Side-chain swaps in a nanobody against a Lactobacillus ABC transporter protein

The target is an ABC transporter domain-containing protein from Lactobacillus bombicola.

Target sequence: MIVETKNLYKEYQKVVSATLFHKKYQQILAVHDVSFQIKAGEHVGLVGLNGSGKSTLIKMILGILQPTSGKVETFGCVPVDNRQKNALKIGVVFGQRSQLRWDLPAMDTFRLNQELYQVPQTSFEQRVRELFQMLDVKDFLFQPVRSLSLGQRMKVEFIAVLIHDPDLIILDEPTIGLDVLSKNSIVHFLKTLTNKTIIFTS

Starting nanobody, numbered sequentially along the chain: QVQLVESGGGLVQAGGSLRLSCAASGFTSGPIVAAWYRQAPGKEREWVAAIFFDDDDTKYADSVKGRFTISRDNAKNTVYLQMNSLKPEDTAVYYCYVFQRGEYWGQGTQVTVSA

The two are predicted to dock like this:
């Protein structure tokens, strides 16, 4: 199992009123009784949760948030206790938020990710050459990220996330706002990643 | 240490041609991609052309497509930009760019196209 949850719950306190001297709180149940298993190599869609529930579940799988109750395991271990180790094997793409540096060409982000994840130079060179062809990005690699269309930006986001060759890829609404042709191109690319575990939301 | 030296710039009349060269030294392995950028006074630097070293694939900005040709000579470790049918709006400082282990830039060469 790459990801496993059992009776997973997460609650928040939300401020519902505030005065100069006092705040009132309400409990919000973002994840309610979620159980599932994901095997290595599976491409799995998460459905049935609202947007805040999906994001909260992703954060617990990553080890950013601790569950209120229940269990979550990622790579066979507790995510909050293994965040740094697991991060070396996980890639995350947010369709509504860019992790790219919007004033710089995409190449700058690829090099920074190489350094961050300590990717050997020969592996990095081979991987970017393969990804440039697979995603057909050569026409727009040299422009600042801010000048890219949403479809172009998503392709570059995928390359950035794949620099360190993760075992688990988490995609939060990766095709939202894309036209039909861009959406189909992205879905086709993801299907070619047969040796990767993919969790996507939509 | 990687060094890039541009040459071939100058003054030319509209409709004329120039060939820019970028001599590269200090590479321990072949680059992934080389490119030319340009910057006109008061404008942001913009991409012009690129060549990918694995398959010699070339890409061009729309403003220069059909007029400019990027190429390379592996024996001389040099990248070229052949600029034909030059226009006054092509006036700029042209910079060589190489990506290999990081990003490397030349110091630039001036191209001036008179009406």
């Amino acid at each position: 199992m790459i990801v496993e949850t059992k009776n997973l719950y997460k609650e928040y306190q939300k401020v519902v009123s505030a005065t100069l001297f006092h705040k009132k709180y309400q409990q919000i149940l973002a994840v309610h009784d979620v159980s599932f298993q994901i095997k290595a190599g599976e491409h799995v869609g998460l459905v049935g949760l609202n947007g805040s529930g999906k994001s909260t579940l992703i954060k617990m799988i990553l080890g950013i948030l601790q569950p209120t109750s229940g269990k979550v395991e990622t790579f066979g271990c507790v995510p909050v206790d293994n965040r740094q180790k697991n991060a070396l094997k996980i890639g995350v793409v947010f369709g509504q938020r860019s992790q790219l540096r919007w004033d710089l060409p995409a190449m700058d982000t690829f090099r920074l990710n190489q350094e961050l994840y300590q990717v050997p130079q020969t592996s990095f060179e081979q991987r970017v050459r393969e990804l440039f062809q697979m995603l057909d990005v050569k026409d727009f690699l040299f422009q600042p990220v801010r000048s890219l269309s949403l479809g172009q930006r998503m392709k570059v986001e995928f390359i950035a996330v794949l620099i360190h060759d993760p075992d688990l890829i988490i995609l939060d609404e990766p095709t939202i706002g894309l036209d039909v042709l861009s959406k189909n191109s992205i879905v086709h690319f993801l299907k070619t990643l047969t040796n990767k575990t993919i969790i996507f939301t939509s | 240490q990687v060094q890039l030296v541009e040459s071939g710039g100058g003054l030319v009349q509209a409709g004329g041609s120039l060939r820019l060269s970028c001599a590269a030294s200090g590479f321990t392995s072949g680059p992934i991609v080389a490119a030319w950028y340009r910057q006109a006074p008061g404008k942001e630097r913009e991409w012009v052309a690129a060549i990918f070293f694995d398959d010699d694939d070339t890409k061009y900005a729309d403003s220069v497509k059909g007029r400019f040709t990027i190429s390379r000579d592996n024996a001389k470790n040099t990248v070229y930009l052949q600029m034909n049918s030059l226009k006054p709006e092509d006036t700029a400082v042209y910079y060589c760019y190489v990506f290999q282990r990081g990003e490397y830039w030349g110091q630039g060469t001036q191209v001036t196209v008179s009406a």

Every complex described here is a computed model, and every binding outcome is a prediction rather than a measurement.

Problem: What does Arg101→Asp in the binder's CDR3 loop do?

Solution: It is predicted to impair binding. The arginine rests against the target's Gln121, while the mutant, with its shorter and oppositely charged side chain, cannot be placed reliably on the target. The starting design stays.

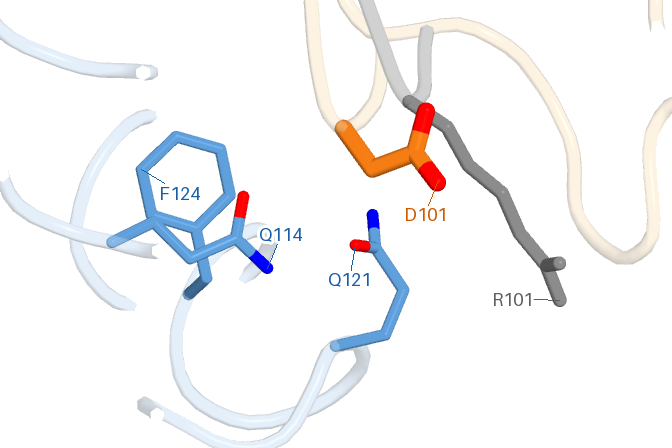
Arg101→Asp, with the old side chain in gray, the new one in orange, and target residues Gln114, Gln121 and Phe124 in blue. In every panel, a dashed line is a polar contact in that particular model; the description keeps to bonds found in a majority of the models.

Problem: How does the neighboring CDR3 swap Gln100→Thr fare?

Solution: The predicted effect is positive. Threonine keeps the backbone hydrogen bond to the target's Gln121 and also bonds to it through the side chain. Its short reach probably puts the hydroxyl at a useful distance, and the swap is carried forward.

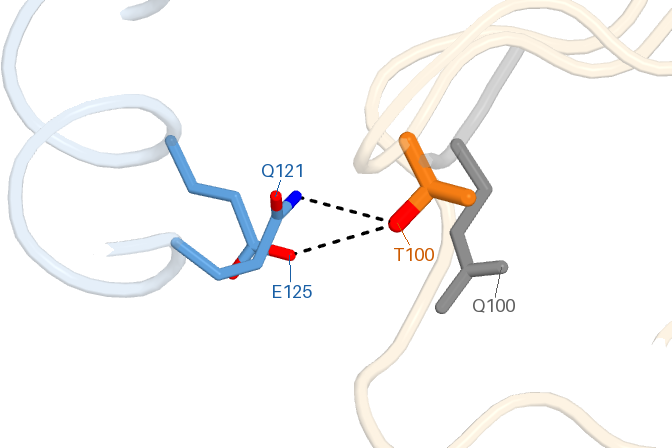
Gln100→Thr with target residues Gln121 and Glu125.

Problem: What happens with Ile32→Asn in CDR1?

Solution: The modelled interaction gets much weaker. Isoleucine lies against Phe124, Glu125 and Val128 on a target helix, and with asparagine no convincing complex emerges. A polar amide is probably a poor match for this largely greasy surface.

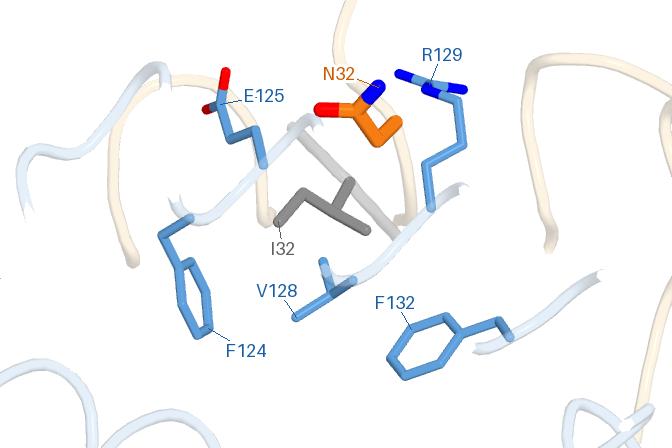
Ile32→Asn with target residues Phe124, Glu125, Val128, Arg129 and Phe132.

Problem: What is the effect of Ala50→Leu in CDR2?

Solution: It is computed to be strongly unfavorable. The alanine's methyl group sits against Phe142 in a target loop, whereas the leucine mutant has no dependable binding position. The likely reason is too little room for a larger side chain.

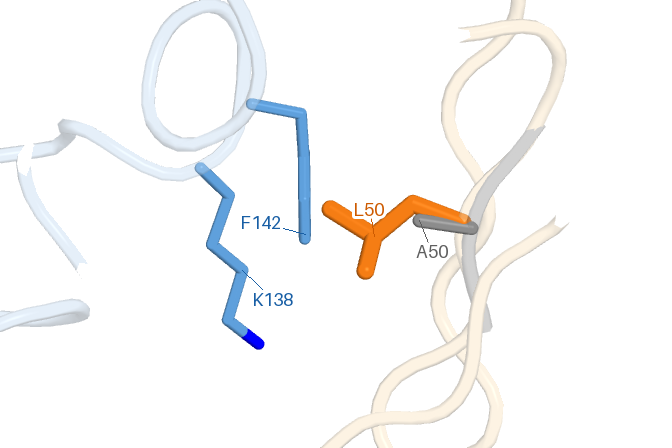
Ala50→Leu laid onto the earlier design's pose, with target residues Lys138 and Phe142.

Problem: How does the design respond to Gly30→Ile in CDR1?

Solution: The mutant scores far above the best design so far and replaces it. Glycine only grazes the target's Glu125, while the isoleucine's backbone hydrogen-bonds to the target's Arg129. The binder's Ile32 gains contact with target residues Arg129 and Phe132, and its Tyr97 with Arg111, although its Val33, Ala35 and Tyr37 lose contacts with the target's Phe142. Since the new bond comes from the backbone, replacing flexible glycine may help by shaping the loop.

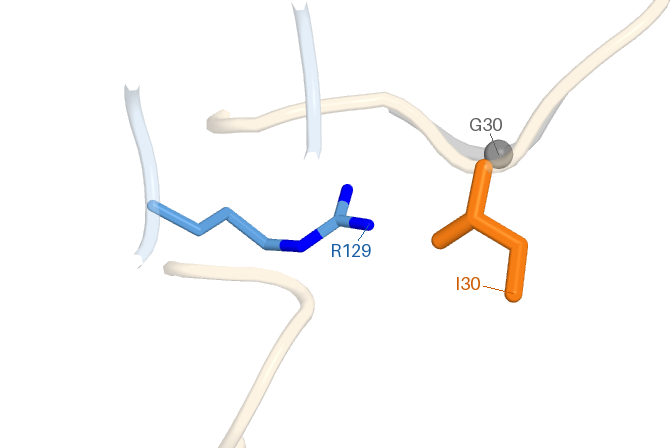
Gly30→Ile with target residue Arg129, the old binder laid onto the new pose.

Problem: What does Ala50→Asp in CDR2 do?

Solution: The predicted effect is strongly negative. Alanine's fit against the target's Phe142 gives way to an uncertain complex. Burying a charge beside that ring would be costly, but nonpolar leucine also fares badly, so size may be the shared difficulty.

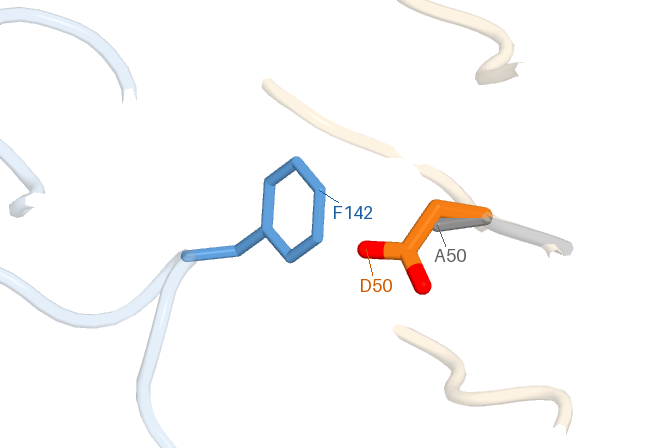
Ala50→Asp laid onto the earlier design's pose, with target residue Phe142.

Problem: How does Arg101→Lys in CDR3 compare?

Solution: It scores below the best design so far. By now the arginine lies along the target's Pro120, Phe124 and Glu125, holding Glu125 through a salt bridge and a backbone hydrogen bond. Lysine only brushes this region, and the binder's Ile32 loses contact with the target's Arg129. Positive charge alone apparently cannot preserve the arrangement.

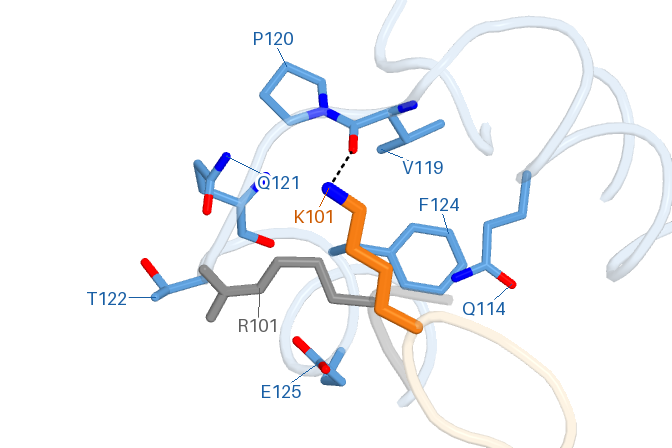
Arg101→Lys with target residues including Pro120, Gln121, Phe124 and Glu125.

Problem: What comes of Asp55→Glu in CDR2?

Solution: Predicted binding is about the same, and aspartate stays. Its salt bridge to the target's Lys138 disappears in the mutant, where glutamate merely skims the target's Gln133. The binder's Asp57 pairs with Lys138 instead, which may compensate.

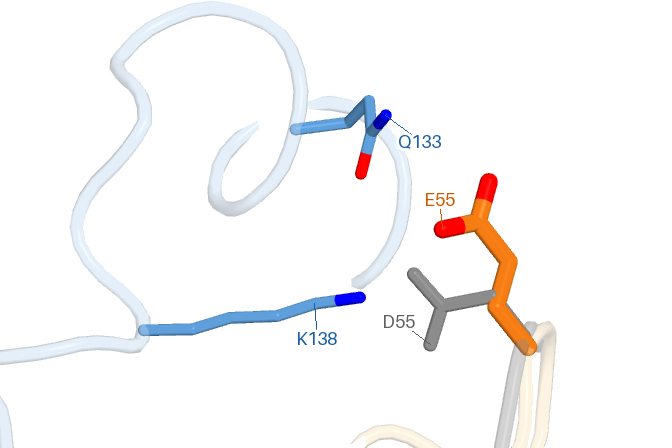
Asp55→Glu with target residues Gln133 and Lys138.

Problem: What about Lys59→Pro in CDR2?

Solution: It is predicted to impair binding severely. Lysine lies against the target's Lys138 and Asp139 and forms a salt bridge with the latter, while the mutant finds no reliable placement. Proline cannot supply that charge and may also distort the backbone.

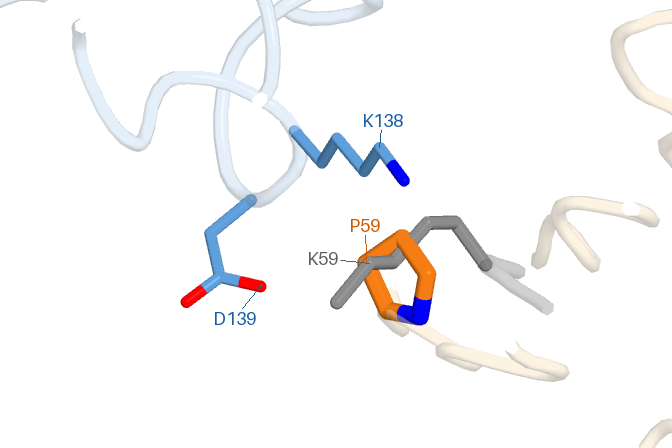
Lys59→Pro with target residues Lys138 and Asp139.

Problem: How does Ile30→Val/Tyr97→Phe, spanning CDR1 and CDR3, fare?

Solution: The modelled interaction gets weaker, so neither swap is kept. Valine preserves the backbone bond to the target's Arg129, but phenylalanine loses tyrosine's contact with the target's Arg111 and finds no steady partner. The binder's Ser29 and Phe52 gain contacts with target residues Gln121 and Phe142, respectively. The loss at position 97 is a plausible cause, though the swaps cannot be judged separately.

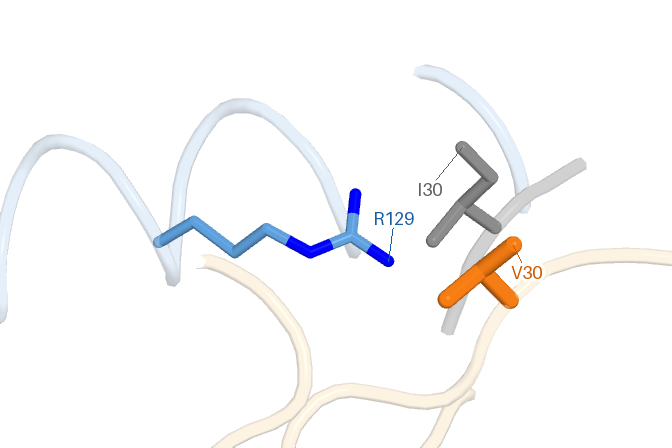
Ile30→Val with target residue Arg129.

Problem: What does Phe99→Tyr/Arg101→Lys do in CDR3?

Solution: The pair is computed to be highly unfavorable. Beforehand, the binder's Phe99 nestles against target residues Met107, Arg111 and Phe124, and its Arg101 pairs with the target's Glu125. Afterward, no trustworthy complex is found. Lysine alone is less damaging, which suggests that tyrosine's added hydroxyl fits this partly hydrophobic patch poorly.

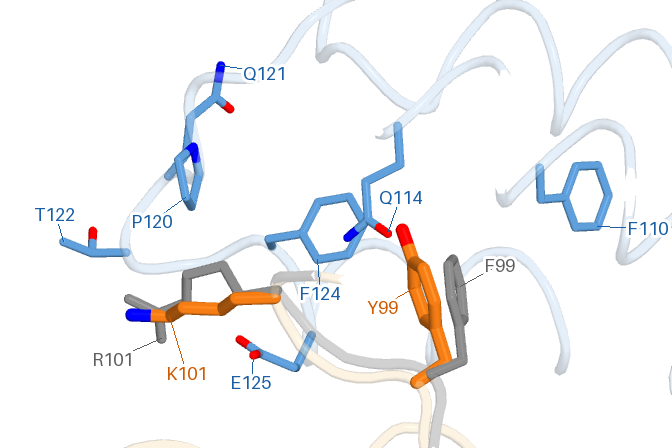
Phe99→Tyr/Arg101→Lys laid onto the earlier design's pose, with target residues including Phe110, Gln114, Phe124 and Glu125.

Problem: What does Arg101→Ser/Glu103→Ile do in the same loop?

Solution: It is predicted to improve binding, and both swaps are carried forward. The salt bridges to the target's Glu125 and Arg111 are lost. In their place, serine rests against the target's Gln121, and isoleucine against its Asp108 and Arg111.

Elsewhere, the binder's Ser29 hydrogen-bonds to Gln121 and its Val33 and Ala35 return to the target's Phe142, while its Tyr97 and Thr100 let go of target residues Arg111 and Gln114. Removing a negative charge near Asp108 may help, but neither swap can take the credit alone.

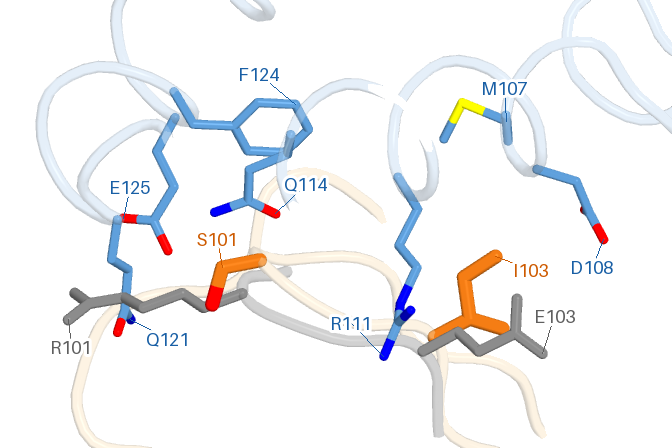
Arg101→Ser/Glu103→Ile with target residues including Asp108, Arg111, Gln121 and Glu125, the old binder laid onto the new pose.

Problem: What follows from Gly102→Asp in CDR3?

Solution: The predicted effect is neutral, and glycine stays. Aspartate turns a faint contact with the target's Arg111 into a salt bridge. The cost of pulling water off the charges, or of losing glycine's backbone freedom, may cancel the gain.

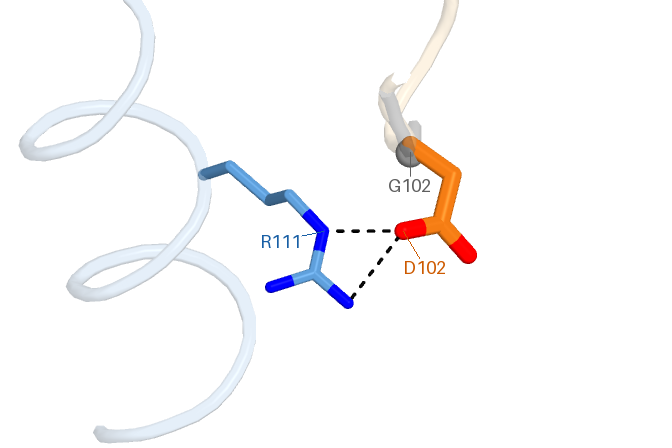
Gly102→Asp with target residue Arg111.

Problem: How does Tyr97→Asp in CDR3 turn out?

Solution: The predicted effect is negative. Tyrosine only lightly touches the target's Met107. Aspartate forms a salt bridge with the target's Arg111 but also sits near its Asp108, where repulsion probably counts against it. The binder's Ile103 loses contact with Asp108, and its Tyr37 loses a hydrogen bond to the backbone of the target's Phe142.

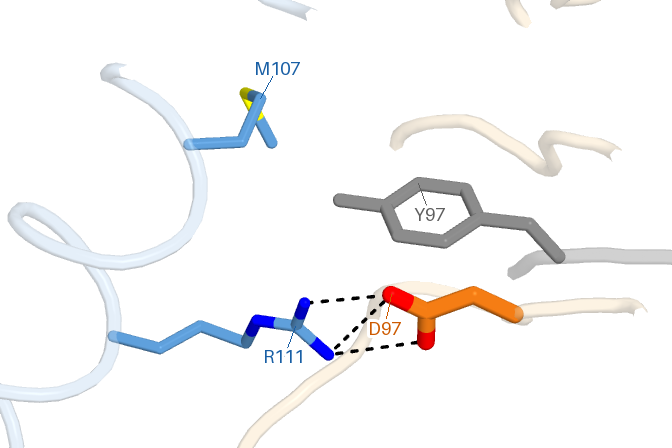
Tyr97→Asp with target residues Met107 and Arg111.

Problem: What happens with Asp54→Leu in CDR2?

Solution: The mutant scores about level with the best design so far and is not kept. Aspartate leans on the target's Arg129, while leucine hardly reaches it, suggesting that this contact contributes little.

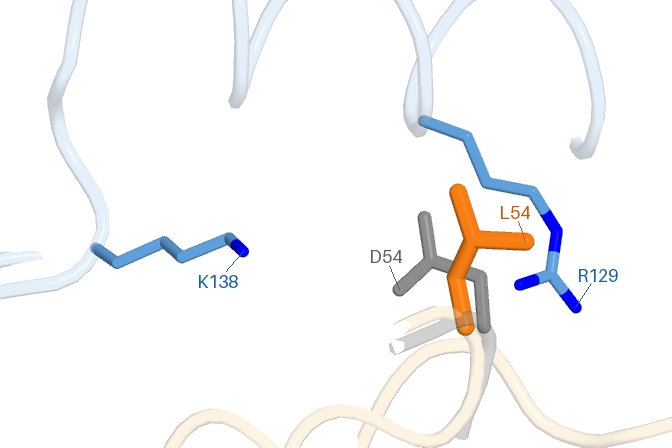
Asp54→Leu with target residues Arg129 and Lys138.

Problem: What is the effect of Phe52→Trp in CDR2?

Solution: The modelled interaction is essentially unchanged, so phenylalanine stays. Both rings contact the target's Phe132, Lys138, Leu141 and Phe142. The binder's Tyr97 gains contact with Phe142 as its Ile32 loses the target's Val128, perhaps an even trade.

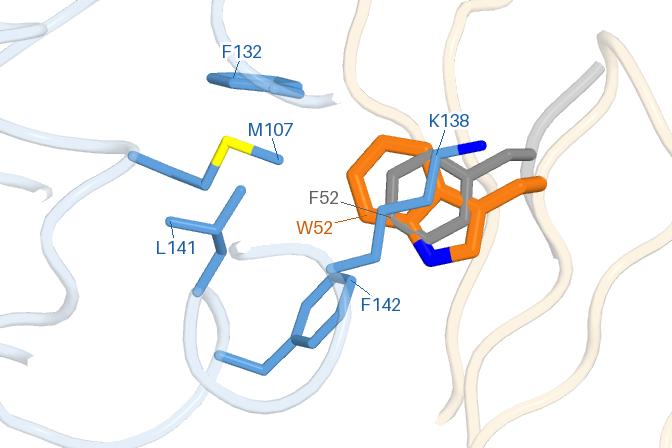
Phe52→Trp with target residues Met107, Phe132, Lys138, Leu141 and Phe142.

Problem: And how does Phe52→Tyr fare?

Solution: It is computed to be neutral and is not adopted. Tyrosine stays against the target's Lys138 and Phe142 and hydrogen-bonds to the Lys138 backbone, but gives up the target's Phe132 and Leu141. The binder's Tyr97 again reaches Phe142. The site seems to accept different aromatic rings.

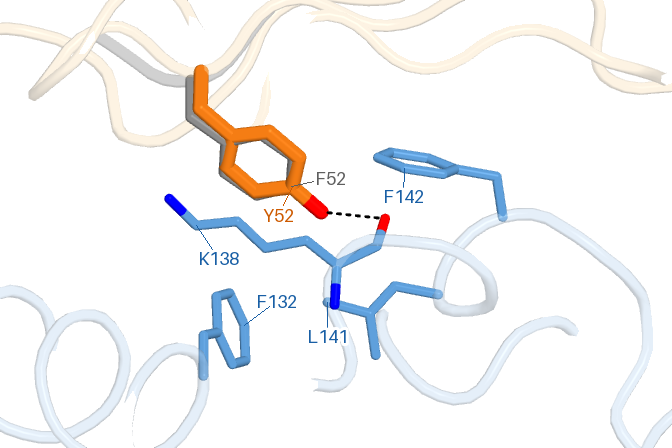
Phe52→Tyr with target residues Phe132, Lys138, Leu141 and Phe142.

Problem: What does Ile32→Tyr in CDR1 do?

Solution: It scores far below the best design so far. Tyrosine retains isoleucine's contacts with the target's Val128 and Phe132 but loses Glu125 and Arg129. The binder's Ser29 also loses its hydrogen bonds to target residues Gln121 and Glu125, and its Ala35 leaves the target's Phe142. New bonds from the binder's Asp54 to Arg129 and its Thr100 to Gln121 do not make up for this. The bulky ring probably displaces CDR1 from its fit along the helix.

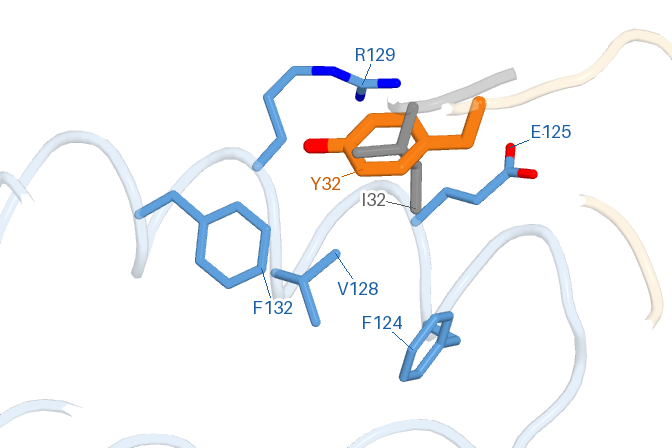
Ile32→Tyr with target residues Phe124, Glu125, Val128, Arg129 and Phe132.

The best design overall carries Gly30→Ile/Gln100→Thr/Arg101→Ser/Glu103→Ile. It is predicted to bind far better than the starting nanobody, and its interface is modelled with confidence.

Final sequence: QVQLVESGGGLVQAGGSLRLSCAASGFTSIPIVAAWYRQAPGKEREWVAAIFFDDDDTKYADSVKGRFTISRDNAKNTVYLQMNSLKPEDTAVYYCYVFTSGIYWGQGTQVTVSA

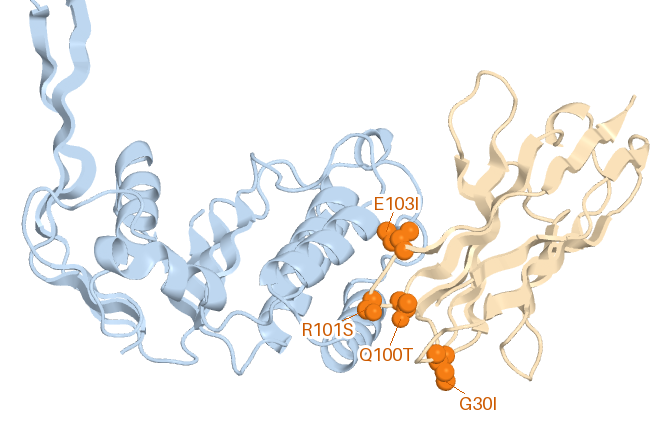
The whole final complex, with the target in pale blue, the binder in pale orange, and side chains that differ from the start as orange spheres.

The predictions favor a binder that fits closely around the target's Phe142, using Val33, Ala35, Trp47, a small alanine at position 50 and an aromatic ring at 52, with Tyr37 bonding to the target backbone. Complementary charges border this patch: the binder's Lys59 meets the target's Asp139, its Asp55 and Asp57 meet Lys138, and its Glu44 meets Arg146.

Along the target helix from Gln121 to Phe132, the models favor isoleucines at binder positions 30 and 32 and a hydrogen-bonding threonine at 100. They also favor phenylalanine at 99 against the target's Met107 and Phe124, and serine at 101 together with isoleucine at 103.

The swaps they disfavor are larger side chains at binder position 50, a polar amide or bulky ring at 32, proline at 59, aspartate at 97, and aspartate or lysine at 101. An added salt bridge to the target's Arg111 does not by itself improve predicted binding.